Client: A phenylalanine on a strand of my target sits amid a site built from strands and a neighbouring helix. The target is phosphoglycerate kinase from Xanthomonadaceae, and the binder is a 123-residue nanobody.

The target sequence is: MGLDMYAGKTRKSTVDETAVPIFYWRKHPDLHGWMFDLAKSRLGINEMRCFNKRPVFLTGGDLDRLEEAVRNGRLPKTEGYFFGESRLEEIDHDLAFIAGARHLMRDGWNVFYDSWF

The starting nanobody is: QVQLQESGGGLVQPGGSLRLSCAASGFISGSSTMNWVRQAPGEGREWVSSIFVGPGSAYYADSVKGRFTIARDNVKNTLYLLMDSLKSDDTAVYYCARSNFILPDLILLANSWGQGTQVTVSS

How do they meet?

Consultant: That phenylalanine is the target's F23, and the binder's F52, N100 and F101 all rest against it. The binder's I102 pairs backbone to backbone with the target's I22, while its D105 forms a salt bridge with the target's K9. Numbering runs sequentially along each chain and follows no antibody scheme. All the structures and outcomes here are computed predictions, and real binding may differ.

Client: The first step is G30→L, in the binder's CDR1. What happens?

Consultant: It is superior by the score and becomes the running best. Glycine only grazes the target's Y24, whereas leucine brushes both Y24 and R26. The binder's F52 also gains the target's Y6 and I22, so the benefit may come from how the loops settle.

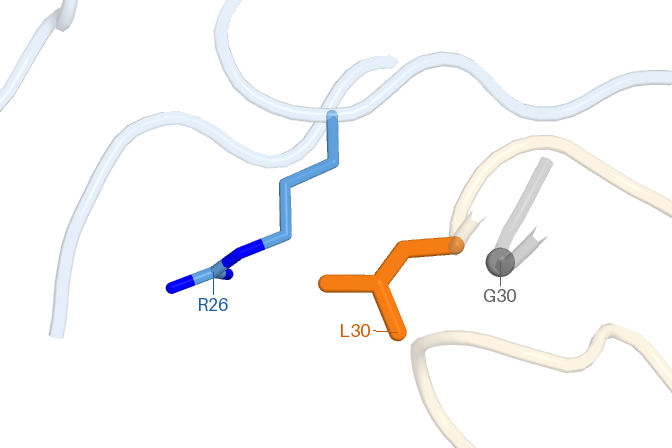
G30→L beside the target's R26, with the old residue in gray, the new one in orange and the target's residues in blue. The close-ups each come from a single predicted structure, whose polar contacts are dashed; the text counts only contacts that most of the models share.

Client: What about L109→F, in CDR3?

Consultant: That is inferior by the score, so leucine stays. The binder's L109 has no stable contact with the target, and with phenylalanine the complex cannot be placed reliably. The contacts offer no explanation.

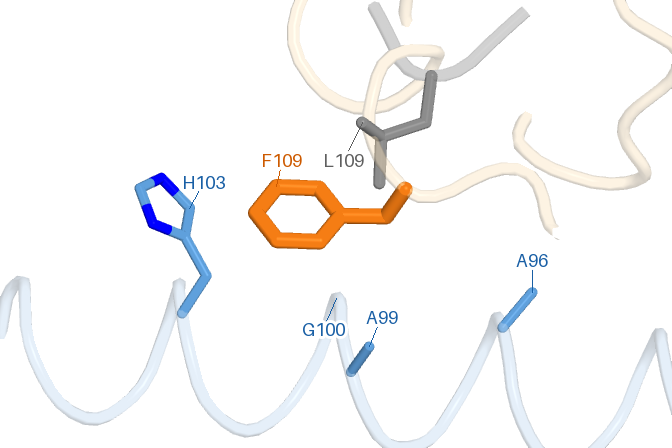
L109→F with the target's A96, A99, G100 and H103.

Client: How does F52→Y fare, in CDR2?

Consultant: By the score it is far inferior, and it is dropped. The binder's F52 lies against the target's Y6, I22, F23 and Y24, while the variant has no dependable pose. Tyrosine adds only a hydroxyl, which may be costly to bury in this largely nonpolar patch.

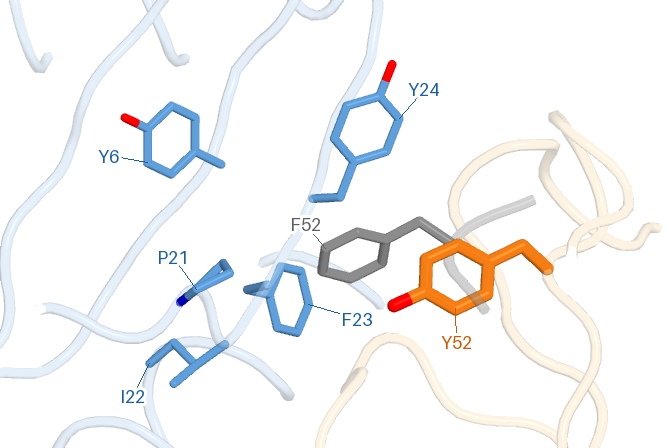
F52→Y among the target's Y6, P21, I22, F23 and Y24.

Client: And I102→Y, in CDR3?

Consultant: Far inferior by the score, so isoleucine remains. The binder's I102 touches the target's P21 and I22 and makes the backbone hydrogen bond to I22. With tyrosine, the binder's placement is uncertain. A bulky ring plausibly fits badly where two backbones must come so close.

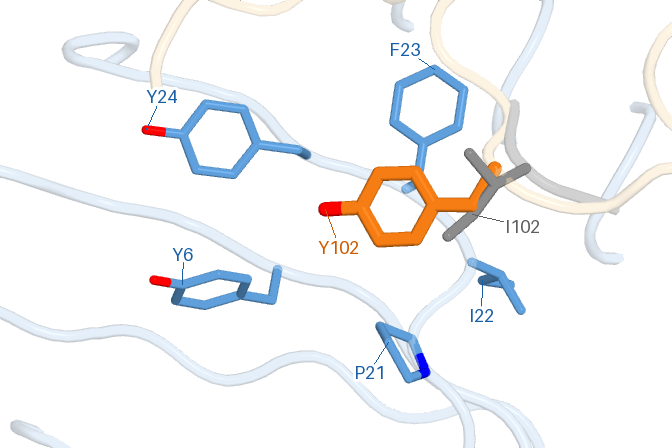
I102→Y with the target's Y6 and P21 through Y24.

Client: What does P55→W do in CDR2?

Consultant: It leaves the design far inferior by the score, and proline stays. The binder's P55 sits against the target's Y24, but no trustworthy arrangement emerges with tryptophan. Proline is compact and restricts the backbone, so either added bulk or a changed loop shape could be responsible.

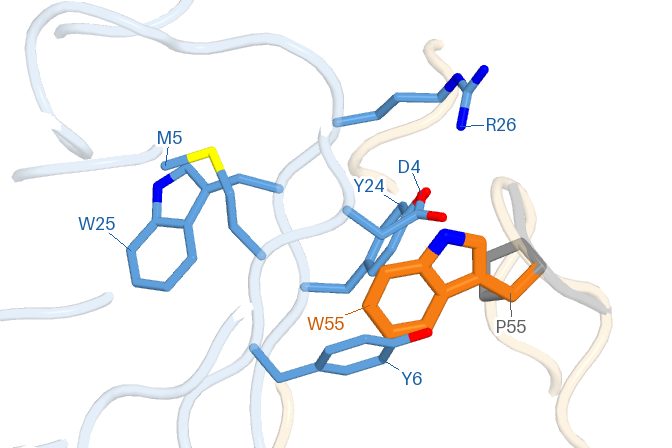
P55→W, laid onto the earlier design's pose, near the target's D4, M5, Y6, Y24, W25 and R26.

Client: Suppose tryptophan goes into CDR3, as N100→W?

Consultant: The two designs are about level by the score, so the running best keeps asparagine. Both side chains meet the target's F23, H93 and A96. Tryptophan gives up the hydrogen bond to H93, and the binder's S31 loses touch with that histidine too. The broader ring may make up for those losses.

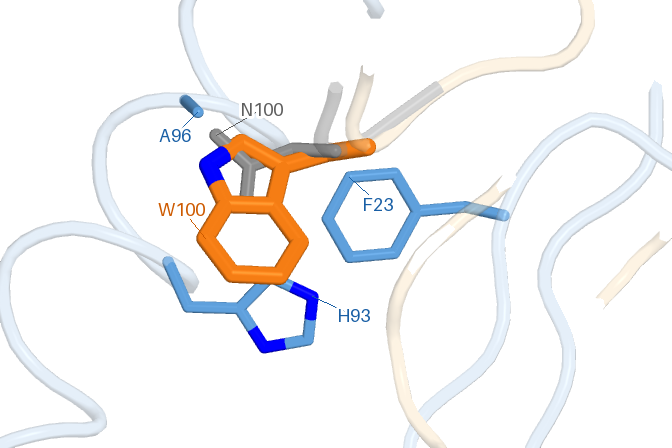
N100→W beside the target's F23, H93 and A96.

Client: This step combines L30→Y and S31→L in CDR1 with Y59→M in CDR2. How does it compare?

Consultant: The combination is inferior by the score and is set aside. In the running best, the binder's L30 skims the target's Y24 and R26, its S31 meets the target's H93, and its Y59 meets the target's P21. The variant has no reliable pose, and the blame cannot be assigned to one mutation.

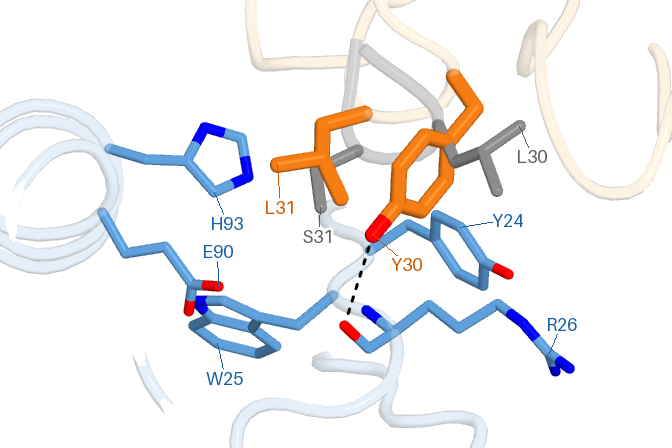
S31→L and L30→Y with the target's Y24, W25, R26, E90 and H93.

Client: What of P55→L together with N100→T?

Consultant: That pair is far inferior by the score, and neither is kept. The binder's proline rests on the target's Y24 and its asparagine hydrogen bonds to the target's H93, but the new contacts are too uncertain to describe. Leucine could loosen CDR2, or branched threonine could fit poorly beside the target's F23.

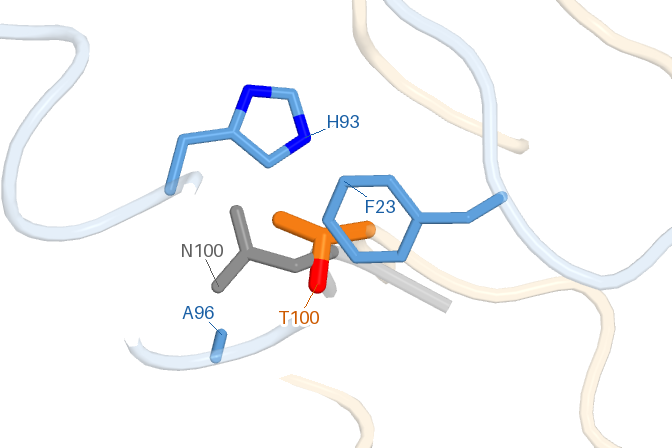
N100→T with the target's F23, H93 and A96.

Client: And S31→T with N100→H?

Consultant: Superior by the score, and both join the running best. The binder's T31 keeps serine's contact with the target's H93 and adds the target's W25. Its H100, like asparagine, lies against the target's F23, H93 and A96 and hydrogen bonds to H93. The extra methyl may improve packing, and histidine offers a ring that can still hydrogen bond, but their contributions cannot be separated.

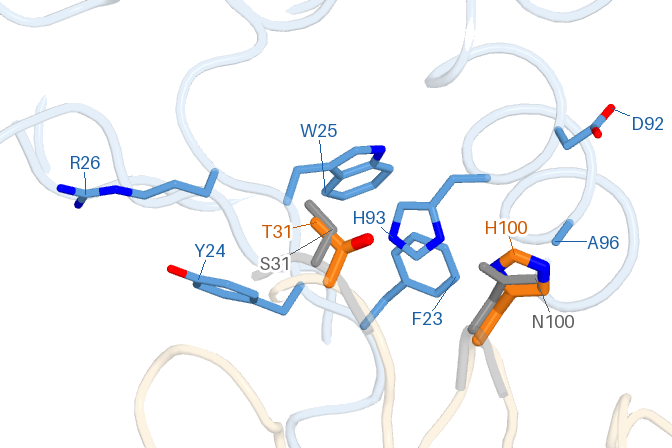
N100→H and S31→T among the target's F23, W25, H93, A96 and their neighbours.

Client: What follows from T31→P?

Consultant: A design far inferior by the score, so threonine stays. The binder's T31 touches the target's W25 and H93, whereas the proline variant finds no convincing placement. Proline removes a backbone NH and limits backbone angles, which may distort CDR1.

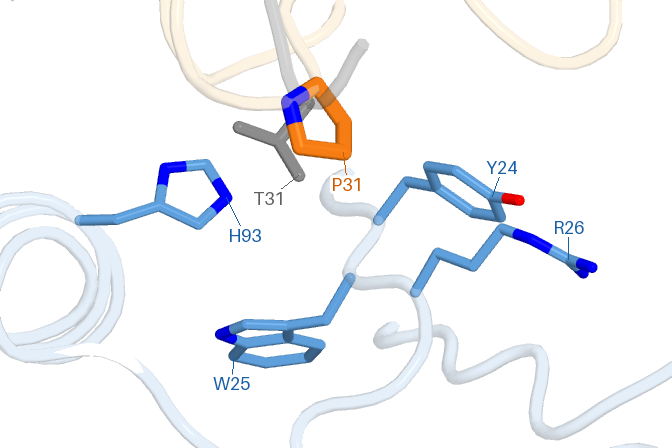
T31→P near the target's Y24, W25, R26 and H93.

Client: How about H100→R?

Consultant: Arginine is far inferior by the score, and histidine is retained. It still meets the target's F23 and hydrogen bonds to H93, even adding a bond to the target's Y24 backbone, but it loses A96. The binder's T31 shifts from the target's H93 to Y24, and its F52 trades the target's Y6 and I22 for P21. The long, charged side chain seems to disturb more packing than an extra hydrogen bond repays.

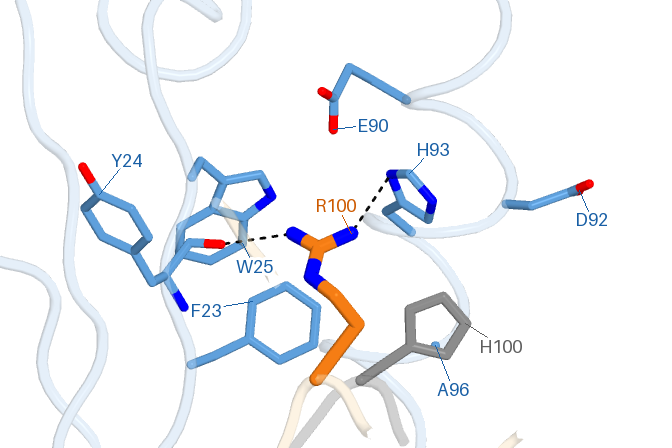
H100→R with the target's F23, Y24, H93, A96 and nearby residues.

Client: What does L109→F do on the present running best?

Consultant: Here it is superior by the score and is carried forward. Where leucine has no lasting contact, phenylalanine lies on the target's helix at A99, G100 and H103, although the binder's F101 loses the target's I22. Small alanine and glycine residues probably leave room for a flat ring. The same mutation is inferior before the binder has T31 and H100, so its effect depends on the surrounding sequence.

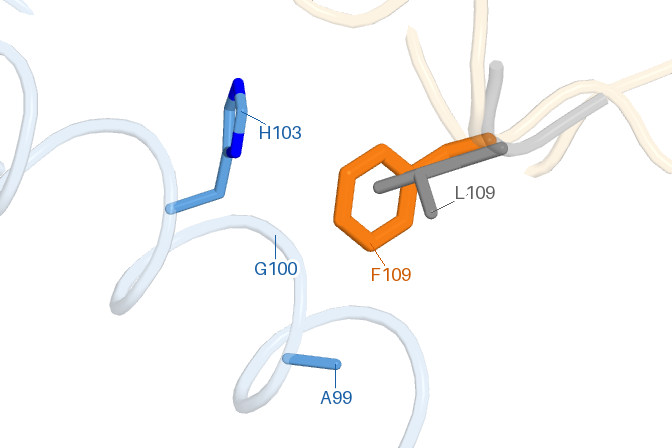
L109→F beside the target's A99, G100 and H103.

Client: Now take L30→G, T31→N and H100→N together.

Consultant: By the score the trio is far inferior, and the running best stands. The mutations replace the binder's L30, which grazes the target's Y24, along with its T31 and H100, which both meet the target's H93. No reliable complex results. Changing both neighbours of that histidine may matter, but no single cause is isolated.

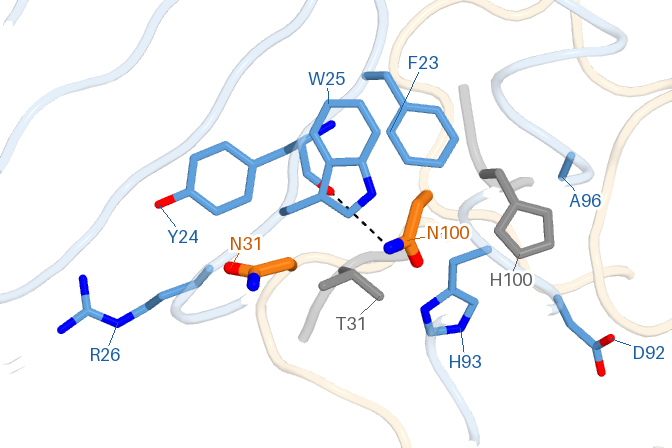
H100→N and T31→N with the target's F23, W25, H93, A96 and their neighbours.

Client: What about I102→Q with F109→L?

Consultant: It is inferior by the score, so neither is adopted. Glutamine keeps the packing and backbone pairing with the target's I22 and adds a hydrogen bond to the target's P21 backbone. Leucine, however, only brushes the target's G100, where phenylalanine covers A99, G100 and H103. Lost helix packing is a likely cause, and glutamine's own effect remains unknown.

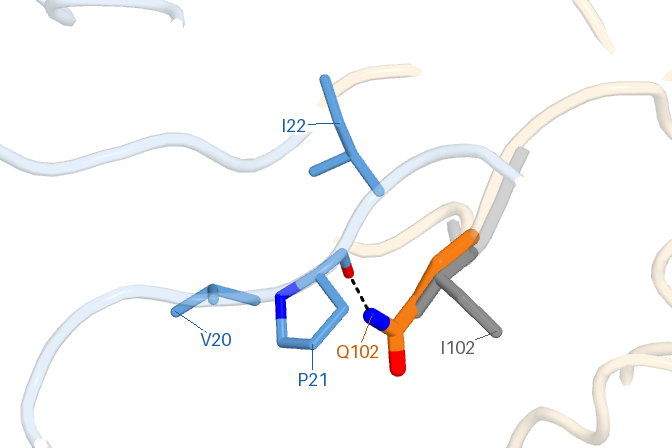
I102→Q alongside the target's V20, P21 and I22.

Client: How do T31→A, F101→W and L106→T fare as a set?

Consultant: They are far inferior by the score and are discarded. Beforehand, the binder's F101 nestles among the target's F23, A96, F97 and G100, its L106 meets the target's G100, H103 and L104, and its T31 meets the target's W25 and H93. Afterwards the pose is unresolved. Tryptophan may be too large, while the two smaller replacements may sacrifice packing.

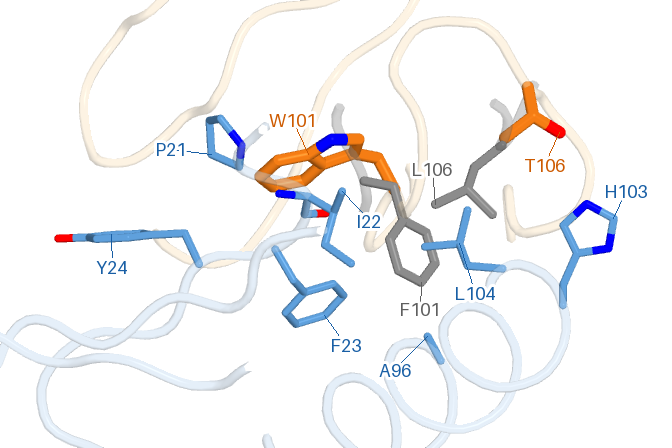
F101→W and L106→T with the target's P21 through Y24, A96, H103 and L104.

Client: And L106→I alone, in CDR3?

Consultant: Far inferior by the score, so leucine remains. Isoleucine keeps the target's G100 and L104 but loses H103. New contacts from the binder's F101 to the target's I22, and from its D105 to the target's L104, do not compensate. The two side chains are isomers, which suggests that shape matters here, with branching next to the backbone suiting the helix less well.

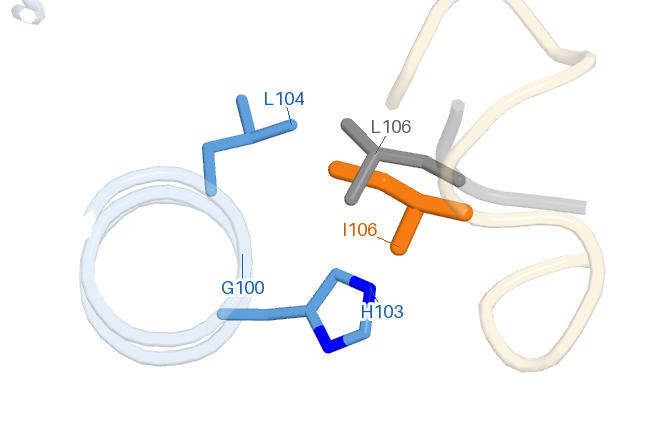
L106→I beside the target's G100, H103 and L104.

Client: What comes of F52→D with I102→L?

Consultant: The result is far inferior by the score and is not kept. The binder's F52 spans the target's P21 through Y24 and its I102 pairs with the target's I22, but the variant cannot be positioned with confidence. Putting a charge on that nonpolar patch is a plausible cause, though leucine may also suit the backbone pairing less well.

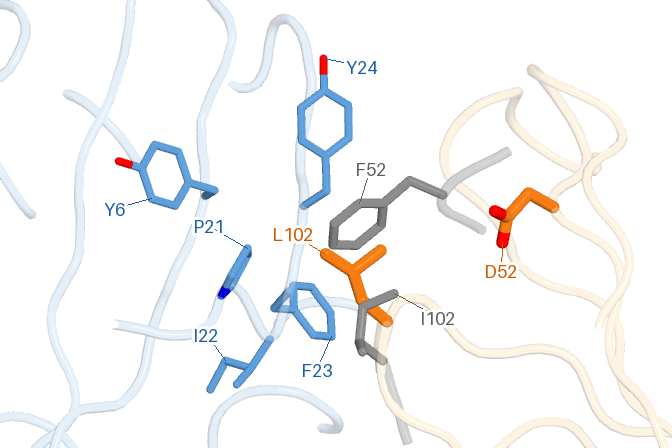
I102→L and F52→D with the target's Y6 and P21 through Y24.

Client: Consider L30→G in CDR1, with P104→E and L108→G in CDR3.

Consultant: This set is superior by the score and becomes the running best. The binder's P104 has no steady partner, whereas E104 forms a salt bridge with the target's K9. Binder position 30 only grazes the target's Y24 either way, and position 108 makes no lasting contact before or after. The binder's F101 also regains the target's I22. A second acid beside the lysine is an appealing explanation, but the three mutations share the credit.

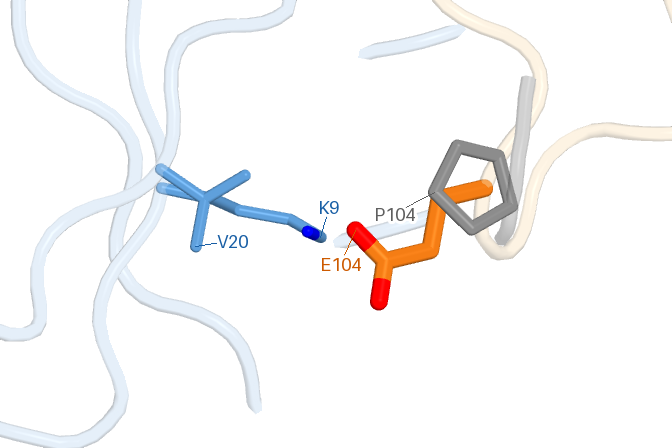
P104→E with the target's K9 and V20.

Client: What does T31→N do by itself?

Consultant: It is roughly tied by the score, so threonine stays. Asparagine keeps the contact with the target's H93 and adds hydrogen bonds to the target's E90 and R26 backbone. Those bonds may merely replace ones that the same groups would make with water.

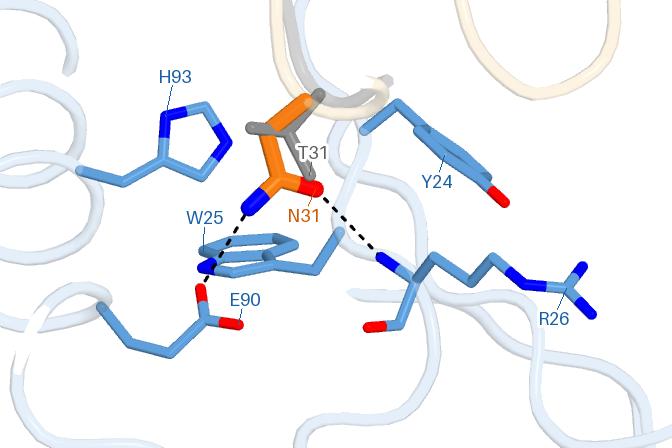
T31→N among the target's Y24, W25, R26, E90 and H93.

Client: Which design is best overall?

Consultant: The one carrying S31→T, N100→H, P104→E, L108→G and L109→F, with position 30 back at glycine. It is far superior to the start by the score, and its interface is predicted with confidence.

Its sequence is: QVQLQESGGGLVQPGGSLRLSCAASGFISGTSTMNWVRQAPGEGREWVSSIFVGPGSAYYADSVKGRFTIARDNVKNTLYLLMDSLKSDDTAVYYCARSHFILEDLIGFANSWGQGTQVTVSS

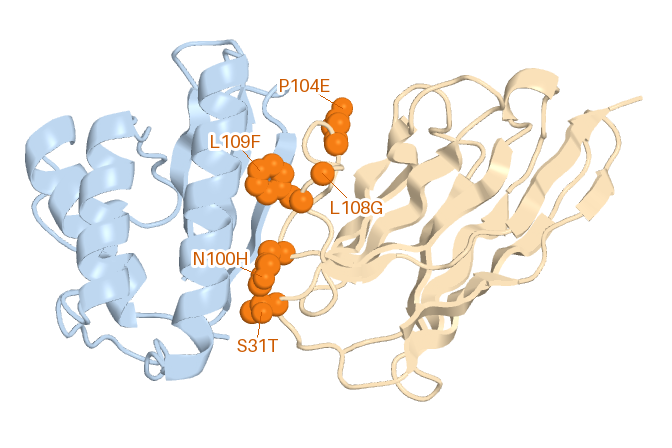
The whole final complex, with the target in pale blue, the binder in pale orange and the side chains that differ from the start as orange spheres.

Client: So what does this target want from a binder?

Consultant: The predictions favor closely fitted nonpolar packing around the target's F23. On the strand side, that means phenylalanine at binder position 52, supported by proline at 55 and tyrosine at 59, with isoleucine at 102 pairing its backbone with the target's I22. Along the target's helix, they favor the binder's F101 and L106, plus F109 once T31 and H100 are present.

Near the target's H93, the favored residues are a small polar one, threonine or asparagine, at binder position 31 and a histidine at 100 that both packs and hydrogen bonds. Opposite the target's K9, the best design places the acids E104 and D105.

The predictions argue against a hydroxyl on the binder's F52, and probably a charge there, as well as large aromatics at 55 or 102, proline at 31, arginine at 100 and isoleucine at 106. Extra hydrogen bonds alone bring no dependable gain in the predictions, so preserve the packing on both strand and helix first.